Target, 4-carboxymuconolactone decarboxylase: MTEGEAMSDSNRRARGAAMLQKVYAGIVPVPPEGKSAFADLMLEQLFAEVWTREALSVRDRRLLTMGVIAALGETNTWGIQVRAALANGELTAEQAREALIHLAQYAGYPRASGLLPVTEEAIAAANDAKS

Starting antibody Fv: VH: QVQLVESGPEMRKPGESLKISCKTSGYTFDAFFIAWVRQLPGKGLQWMGIINLENGNARYHPSVQGHVTMSTDSSLTTAYLQWSSLKASDTGIYYCARLEYYDPDSDDTGSWGQGTLVTVSS VL: DIQLTQSPDSLAVSLGERATINCKSSQSLLFKMYNLQALAWYQHKSGQPPKLLFFWADARLSGVSDRFSGSGSGTDFTLTIDNLQAEDVALYYCQHLLYDHTNFGQGTKLEIK

Modelled complex:
């Protein structure tokens, strides 16, 4: 047993939880430990070890992730990203719309078109909180 | 041990301003999301909104949007709830809470302040 | 906006018996990313702050008696209290964990019969 092993178990999950909250502006709750191995690995690896890396900002990583989501046409996960980007002040409403326009050129309009209502819902929700 | 300590009870008249506080301590790292939840007389719990203490960004339930303001201090350890003009209908108990689960050992999860009684009457 | 409706509004149960509280949401609470149900349960006793009992529908917090259990999926959820004790007299709330407006149910008052 090494210091790194002991610190890795508790500290890594705590770092992952903190980063998940930062990335999603508190919109996505932290999953319970031990209920989903997939969620445990996502928290302890993706959020604790990848999103925490400083070579790219949270905003840059979000934009890359949104590109993948747009290419897959995943409306629910797209809506979560737009809500988080607006809540964190990473994107304006105009910039969120522009991101979809840009990505539609590469992902194709048929796949991207389902993301438009979700984008406008997220913008409307942000405007309600602001007003 | 995460602790949320709210400011004491307040009495005010309609039209007066008020700022109540929730002092946080005992967090093991810096990500702090604090929700405000109220209970009006004869009503259940009502989620009012959430604030990120690290940057002051807040989201409000539409029923209180424009009526209350959430903020934080420069030390980023205190959440504030503020009215510029109280109404009699604001009378109730106001809780701050950490509603998002993130610590599997439980002490940090589901922490609530003791509540602040706000009474607004002529 | 997701709305939560609890039933019954109040109930009276004899000591040692089972209390059952239901929560129905206006839409599915399945959080697909985790394949978990985004619902929490709270106990609120007079003069005290609310106490979180369950997170993610059935994940019991430490310090919560094993007489309590949470279950359900989709739109229908249940809080069950076995072997009811006098200390269980309280208001009980469900709360959803999805999106920006994480509303509570209207509450259920539990009393000793």
């Amino acid at each position: 047993m090494t210091e790194g092993e002991a610190m890795s178990d508790s500290n890594r999950r705590a770092r992952g939880a903190a980063m998940l909250q930062k990335v999603y502006a508190g919109i996505v709750p932290v999953p319970p430990e031990g209920k989903s191995a997939f969620a445990d690995l996502m928290l302890e690896q993706l959020f604790a070890e990848v999103w925490t890396r400083e070579a790219l900002s949270v905003r840059d990583r979000r934009l890359l992730t949104m590109g993948v989501i747009a290419a897959l046409g995943e409306t629910n996960t797209w809506g979560i990203q737009v809500r988080a980007a607006l809540a964190n002040g990473e994107l304006t409403a105009e910039q969120a719309r522009e991101a979809l326009i840009h990505l539609a050129q590469y992902a194709g309009y048929p796949r991207a078109s389902g993301l438009l209502p979700v984008t406008e819902e997220a913008i409307a929700a942000a405007n309600d909180a602001k007003s | 041990q995460v602790q949320l300590v709210e400011s004491g009870p307040e009495m005010r008249k309609p039209g007066e301003s008020l700022k109540i506080s929730c002092k946080t301590s005992g967090y093991t790292f810096d990500a702090f999301f604090i929700a405000w939840v109220r209970q009006l007389p004869g009503k259940g719990l009502q989620w009012m909104g959430i604030i990120n203490l690290e940057n002051g960004n807040a989201r409000y339930h539409p029923s209180v949007q424009g009526h209350v303001t959430m903020s934080t201090d420069s030390s980023l350890t205190t959440a504030y709830l503020q009215w510029s003009s109280l109404k009699a209908s604001d009378t109730g108990i106001y809780y701050c809470a950490r509603l998002e689960y993130y610590d599997p050992d439980s002490d940090d999860t589901g922490s609530w302040g003791q509540g602040t009684l706000v009474t607004v009457s002529s | 906006d997701i709305q939560l409706t609890q039933s019954p509004d109040s109930l009276a149960v004899s000591l040692g018996e089972r209390a059952t509280i239901n929560c129905k949401s206006s839409q599915s609470l399945l959080f697909k990313m985790y394949n978990l149900q985004a619902l929490a349960w709270y106990q609120h006793k007079s003069g005290q702050p609310p106490k979180l009992l369950f997170f993610w529908a059935d994940a019991r917090l430490s310090g919560v008696s094993d007489r309590f259990s949470g279950s359900g999926s989709g739109t229908d959820f249940t809080l069950t209290i076995d072997n009811l004790q006098a200390e269980d007299v309280a208001l009980y709330y469900c709360q959803h964990l999805l999106y920006d407006h994480t509303n509570f149910g209207q509450g259920t008052k539990l009393e000793i019969k």

All structures and binding outcomes here were predicted by computation, and none was measured in an assay.

## Variant 1

The edits were heavy-chain R59→V / light-chain Y34→L/F55→M, with each chain numbered sequentially. R59 had hydrogen-bonded to the target backbone at A25, and Y34 at P29. Y34 had also rested against target P31 and M42, and F55 against P29.

With these edits, predicted binding came out weaker than for the starting design, which remained the running best. Leucine kept the tyrosine's packing, but valine and methionine only grazed the target. Losing both hydrogen bonds may have mattered, though no single edit could be blamed.

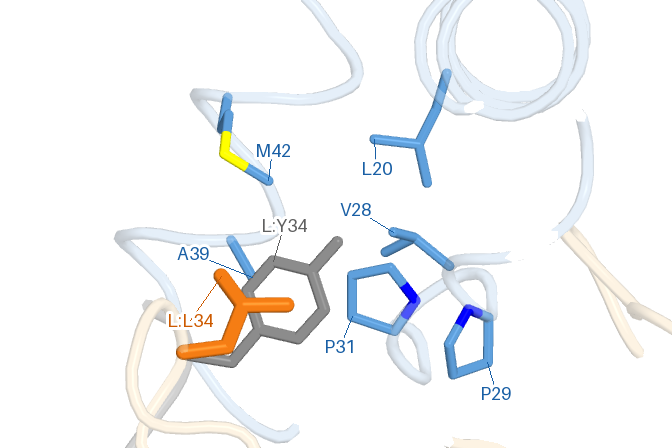
Light-chain Y34→L near target P29, P31 and M42, with the old side chain gray, the new one orange and target residues blue. The close-ups each come from a single predicted structure, whose polar contacts are dashed; the text follows the consensus of the predictions, so the two can differ.

## Variant 2

Heavy-chain Y102→G removed a CDR-H3 ring that had lain against target A17, Q21 and V30.

With glycine swapped in, the modelled binder ended up binding much like the running best, and the edit was not kept. Glycine only brushed target V30, P31 and P32, suggesting that the ring's packing had brought little net benefit.

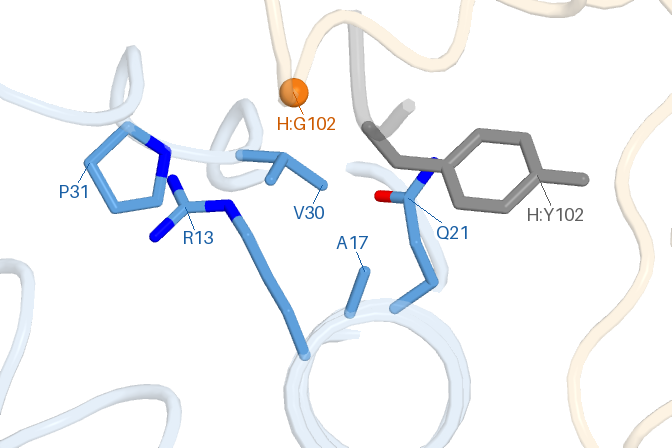
Heavy-chain Y102→G near target A17, Q21 and V30.

## Variant 3

Light-chain D58→E lengthened the CDR-L2 acid that had formed a salt bridge with target K35.

Set side by side, variant and running best were predicted to bind about equally, so aspartate stayed. Glutamate found no stable target contact, which implied that the salt bridge was dispensable.

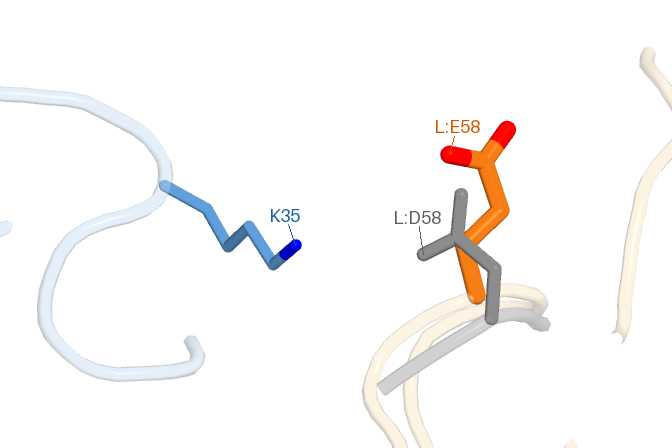
Light-chain D58→E near target K35.

## Variant 4

The edits were heavy-chain R59→K / light-chain F31→E/D100→T. R59 had bonded to the backbone of target A25, F31 had covered target V28 and I80, and D100 had paired with target R83.

The swaps left a far weaker predicted binder and were dropped. No reliable bound arrangement emerged, so new contacts could not be read. Placing a charge against a hydrophobic patch while removing a salt bridge was one plausible cause.

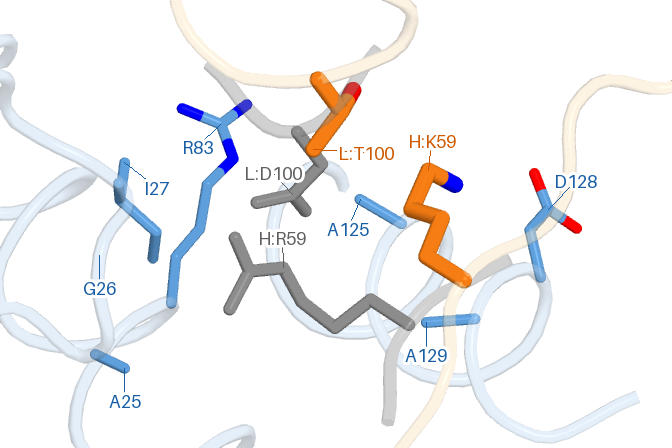
Heavy-chain R59→K / light-chain D100→T near target A25, R83 and A129.

## Variant 5

Light-chain D58→W put a large aromatic in place of the acid paired with target K35.

This variant's modelled engagement with the target faded, and it was set aside. Tryptophan leaned on target K35, while heavy-chain Y102 moved from target A17 and Q21 to P32. Since glutamate had lost the salt bridge harmlessly, added bulk seemed the likelier problem.

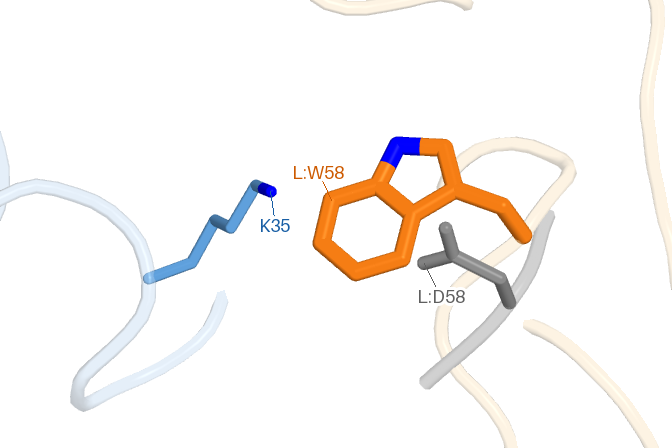
Light-chain D58→W near target K35.

## Variant 6

Light-chain L36→F enlarged a CDR-L1 residue that had sat against target P32.

Modelling suggested that the binder retained its affinity, and leucine stayed. Phenylalanine reached target P31, P32, K35 and S36, while heavy-chain Y102 lost contact with target Q21. The wider footprint apparently added little overall.

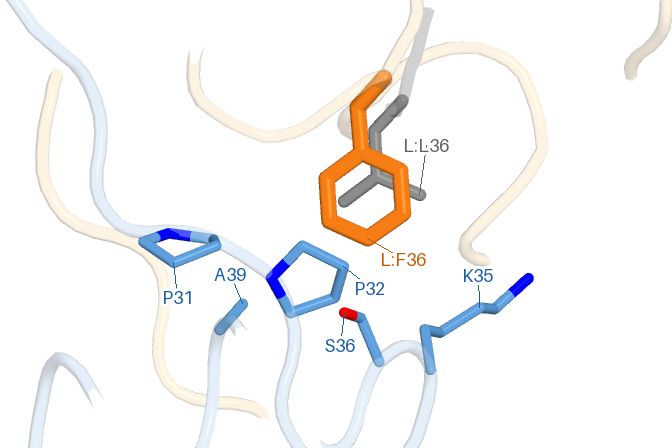
Light-chain L36→F near target P31, P32, K35 and S36.

## Variant 7

Heavy-chain A31→F replaced a CDR-H1 alanine that had only skimmed target A18 and Q21.

With this edit, computed binding came out about equal to the running best, which stood. The ring settled on target Q21, but heavy-chain Y102 lost its contacts with target A17 and Q21, so one aromatic may simply have stood in for another.

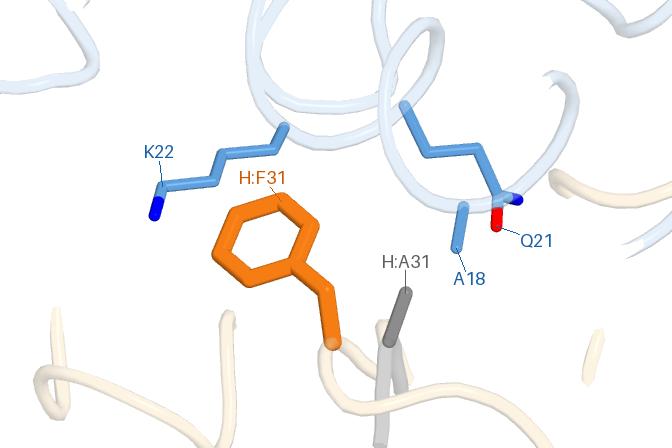
Heavy-chain A31→F near target A18, Q21 and K22.

## Variant 8

Heavy-chain P104→K replaced a CDR-H3 proline that had rested against target R13 and E33.

With lysine swapped in, the design ended up a stronger predicted binder and became the running best. The lysine's backbone hydrogen-bonded to target E33. Proline lacks an amide hydrogen and restricts loop shape, so the gain may have owed more to the backbone than to the added charge.

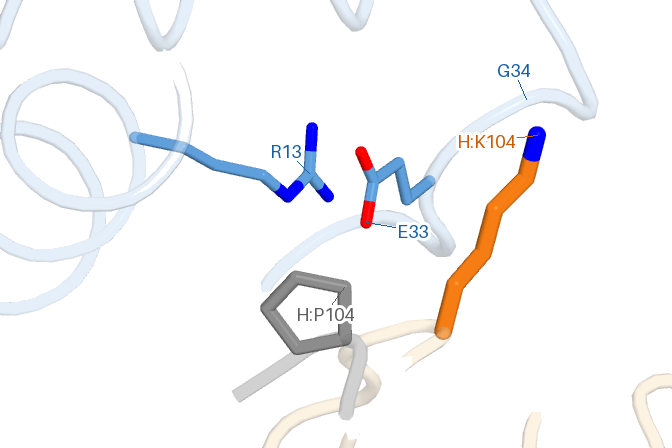
Heavy-chain P104→K near target R13 and E33.

## Variant 9

Light-chain M33→Y changed a CDR-L1 residue that, in the running best, had lightly touched target V28, T77 and I80.

Variant and running best were computed to bind about the same, and methionine stayed. Tyrosine hydrogen-bonded to target T77 and packed against I80. These contacts did not explain the unchanged outcome.

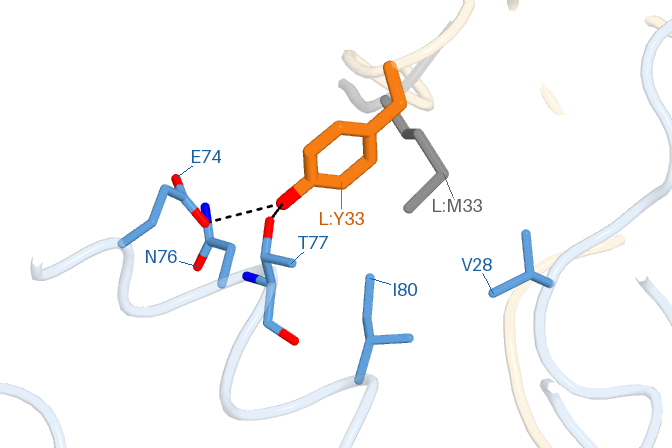
Light-chain M33→Y near target V28, T77 and I80.

## Variant 10

Heavy-chain Y102→G was tried again, now alongside K104. In this setting the tyrosine had lain against target P32.

Swapping in glycine left a stronger predicted binder, which became the running best. Its backbone hydrogen-bonded to target R13 and to the backbone of E33, and heavy-chain Y101 also gained a backbone bond to target R13. Only P104→K distinguished this from variant 2, so glycine's flexibility probably paid off only once the proline had been replaced.

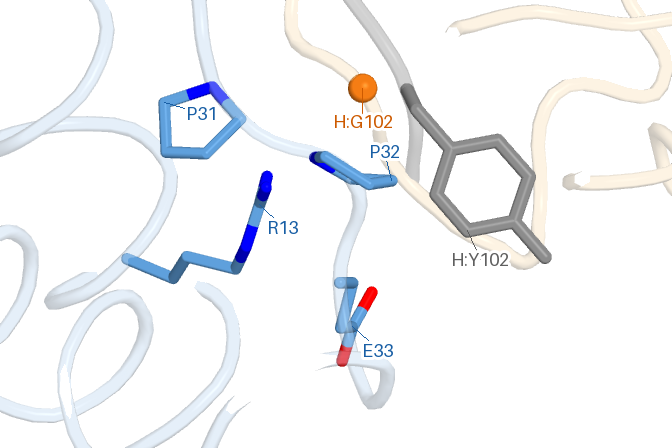
Heavy-chain Y102→G near target R13, P32 and E33.

## Variant 11

The edits were heavy-chain D103→N / light-chain F31→W/Y99→N. D103 had formed a salt bridge with target R13, close to the like-charged E33. F31 had covered target V28 and I80. Y99 had packed against target I27 and I80, sharing a backbone hydrogen bond with I27.

Predicted engagement with the target faded sharply, and the edits were discarded. Tryptophan kept the old contacts and added target P29, but both asparagines hardly reached the target. The lost salt bridge and tyrosine contacts were plausible causes, though neither was isolated.

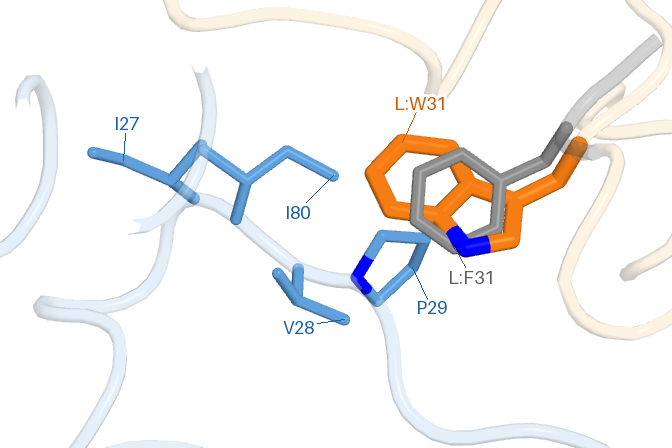
Light-chain F31→W near target V28, P29 and I80.

## Variant 12

The edits were heavy-chain Y101→D/D108→P / light-chain Y34→V. Y101 had lain along target helix residues A14, A17, A18 and Q21, with its backbone bonded to R13. D108 had made no lasting target contact. Y34 had bonded to the backbone of target P29 and touched P31 and M42.

Modelling suggested that the binder gained affinity, and all three edits were carried forward. Aspartate kept the backbone bond, proline made no stable contact, and valine met target A39. Elsewhere, the heavy-chain L99 backbone bonded to target Q21, and light-chain Y99 and D100 engaged target R83. Smaller side chains may have let the interface settle better, but the credit could not be divided.

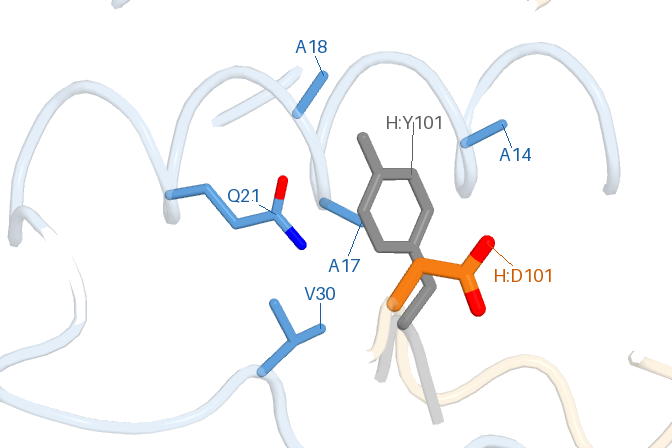
Heavy-chain Y101→D near target A14, A17, A18 and Q21.

## Variant 13

Heavy-chain G102→F added a ring where glycine had shared a backbone hydrogen bond with target E33.

With this edit, predicted binding came out far weaker than for the running best, so glycine stayed. Phenylalanine packed against target P29, the E33 bond disappeared, and heavy-chain contacts with target R15, K22 and A129 were lost. The loop probably could not hold its close fit with a bulky residue here.

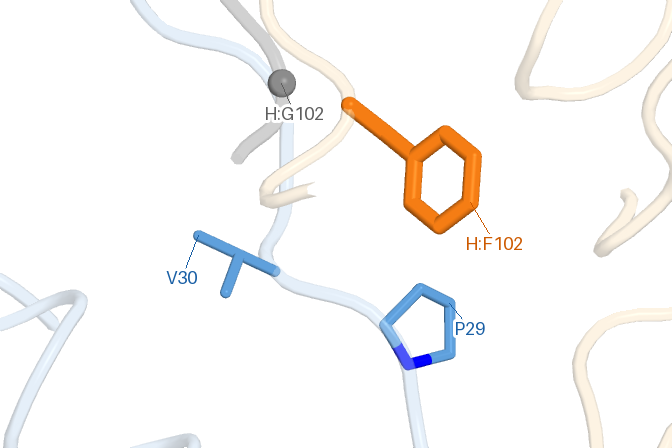
Heavy-chain G102→F near target P29 and V30, with the old binder overlaid on the new pose.

## Variant 14

The edits were heavy-chain G102→E / light-chain D58→W/H101→Y. G102 had bonded to the backbone of target E33, D58 had paired with target K35, and H101 had grazed target A129.

With these swapped in, the design ended up a much weaker predicted binder and was dropped. Glutamate formed a salt bridge with target R13 and bonded to the E33 backbone, tryptophan leaned on K35, and tyrosine found no stable partner. However, the backbone bonds from heavy-chain L99 and D101 to target Q21 and R13 vanished. That trade may have been poor, and D58→W had already been unfavorable alone.

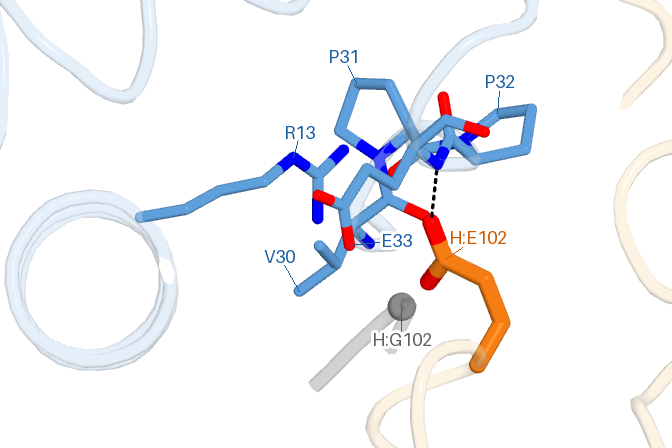
Heavy-chain G102→E near target R13 and E33.

## Variant 15

The edits were heavy-chain D101→S / light-chain A38→Y/H101→I. D101 had bonded through its backbone to target R13, while A38 and H101 had only brushed target P29 and A129, respectively.

Against the running best, this variant was predicted to bind far more weakly, and it was not kept. Serine preserved the backbone bond, isoleucine made no lasting contact, and tyrosine packed against and bonded to target P29. Light-chain W56 lost its bond to target V30, and heavy-chain L99 its bond to target Q21. Crowding by the tyrosine was a possible cause, not tested alone.

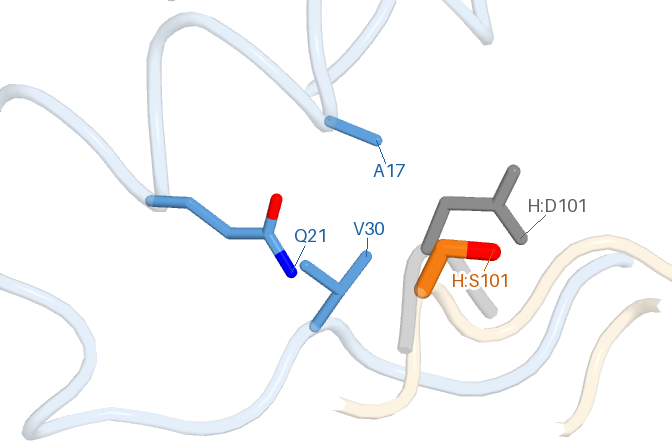
Heavy-chain D101→S near target A17, Q21 and V30.

## Overall best

The best design was variant 12: VH: QVQLVESGPEMRKPGESLKISCKTSGYTFDAFFIAWVRQLPGKGLQWMGIINLENGNARYHPSVQGHVTMSTDSSLTTAYLQWSSLKASDTGIYYCARLEDGDKDSDPTGSWGQGTLVTVSS VL: DIQLTQSPDSLAVSLGERATINCKSSQSLLFKMVNLQALAWYQHKSGQPPKLLFFWADARLSGVSDRFSGSGSGTDFTLTIDNLQAEDVALYYCQHLLYDHTNFGQGTKLEIK

It carried heavy-chain Y101→D/Y102→G/P104→K/D108→P / light-chain Y34→V. Its predicted binding was far stronger than the starting design's, and its interface was modelled with confidence.

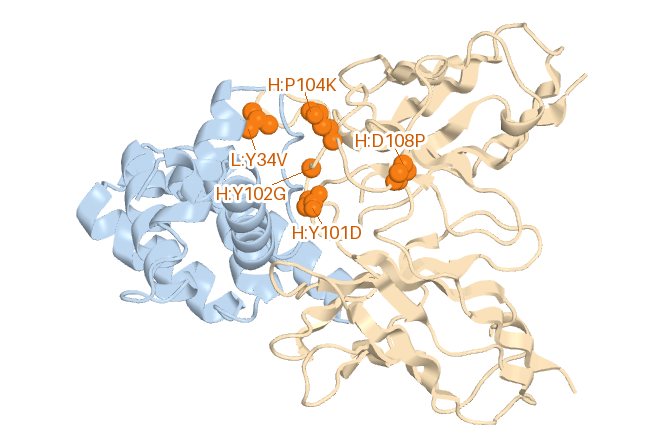
The final complex, with the target pale blue, the binder pale orange and side chains that differ from the start as orange spheres.

## What the predictions favored

The predictions favored a CDR-H3 that met target R13, Q21 and E33 through its backbone. The clearest gains came from lysine in place of proline at heavy-chain 104 and, given that, glycine at 102. Smaller residues at heavy-chain 101 and light-chain 34 were favored only as part of a group with heavy-chain P108.

The best design also kept aromatics on largely nonpolar surfaces: light-chain W56 on the target's P29–P32 loop, light-chain F31 on target V28 and I80, and heavy-chain F29 and F33 along target A14–A25. Light-chain Y99 and D100 offered a ring and an acid to target R83, and heavy-chain R59 bonded to target A25. None of these was tested singly.

The predictions disfavored bulk at heavy-chain 102 in the remodelled loop and tryptophan at light-chain 58. Combinations that replaced heavy-chain R59 or light-chain F31, Y99 or D100, or enlarged light-chain A38, also fared poorly. Extra rings at heavy-chain 31 or light-chain 33 or 36 added contacts without improving predicted binding.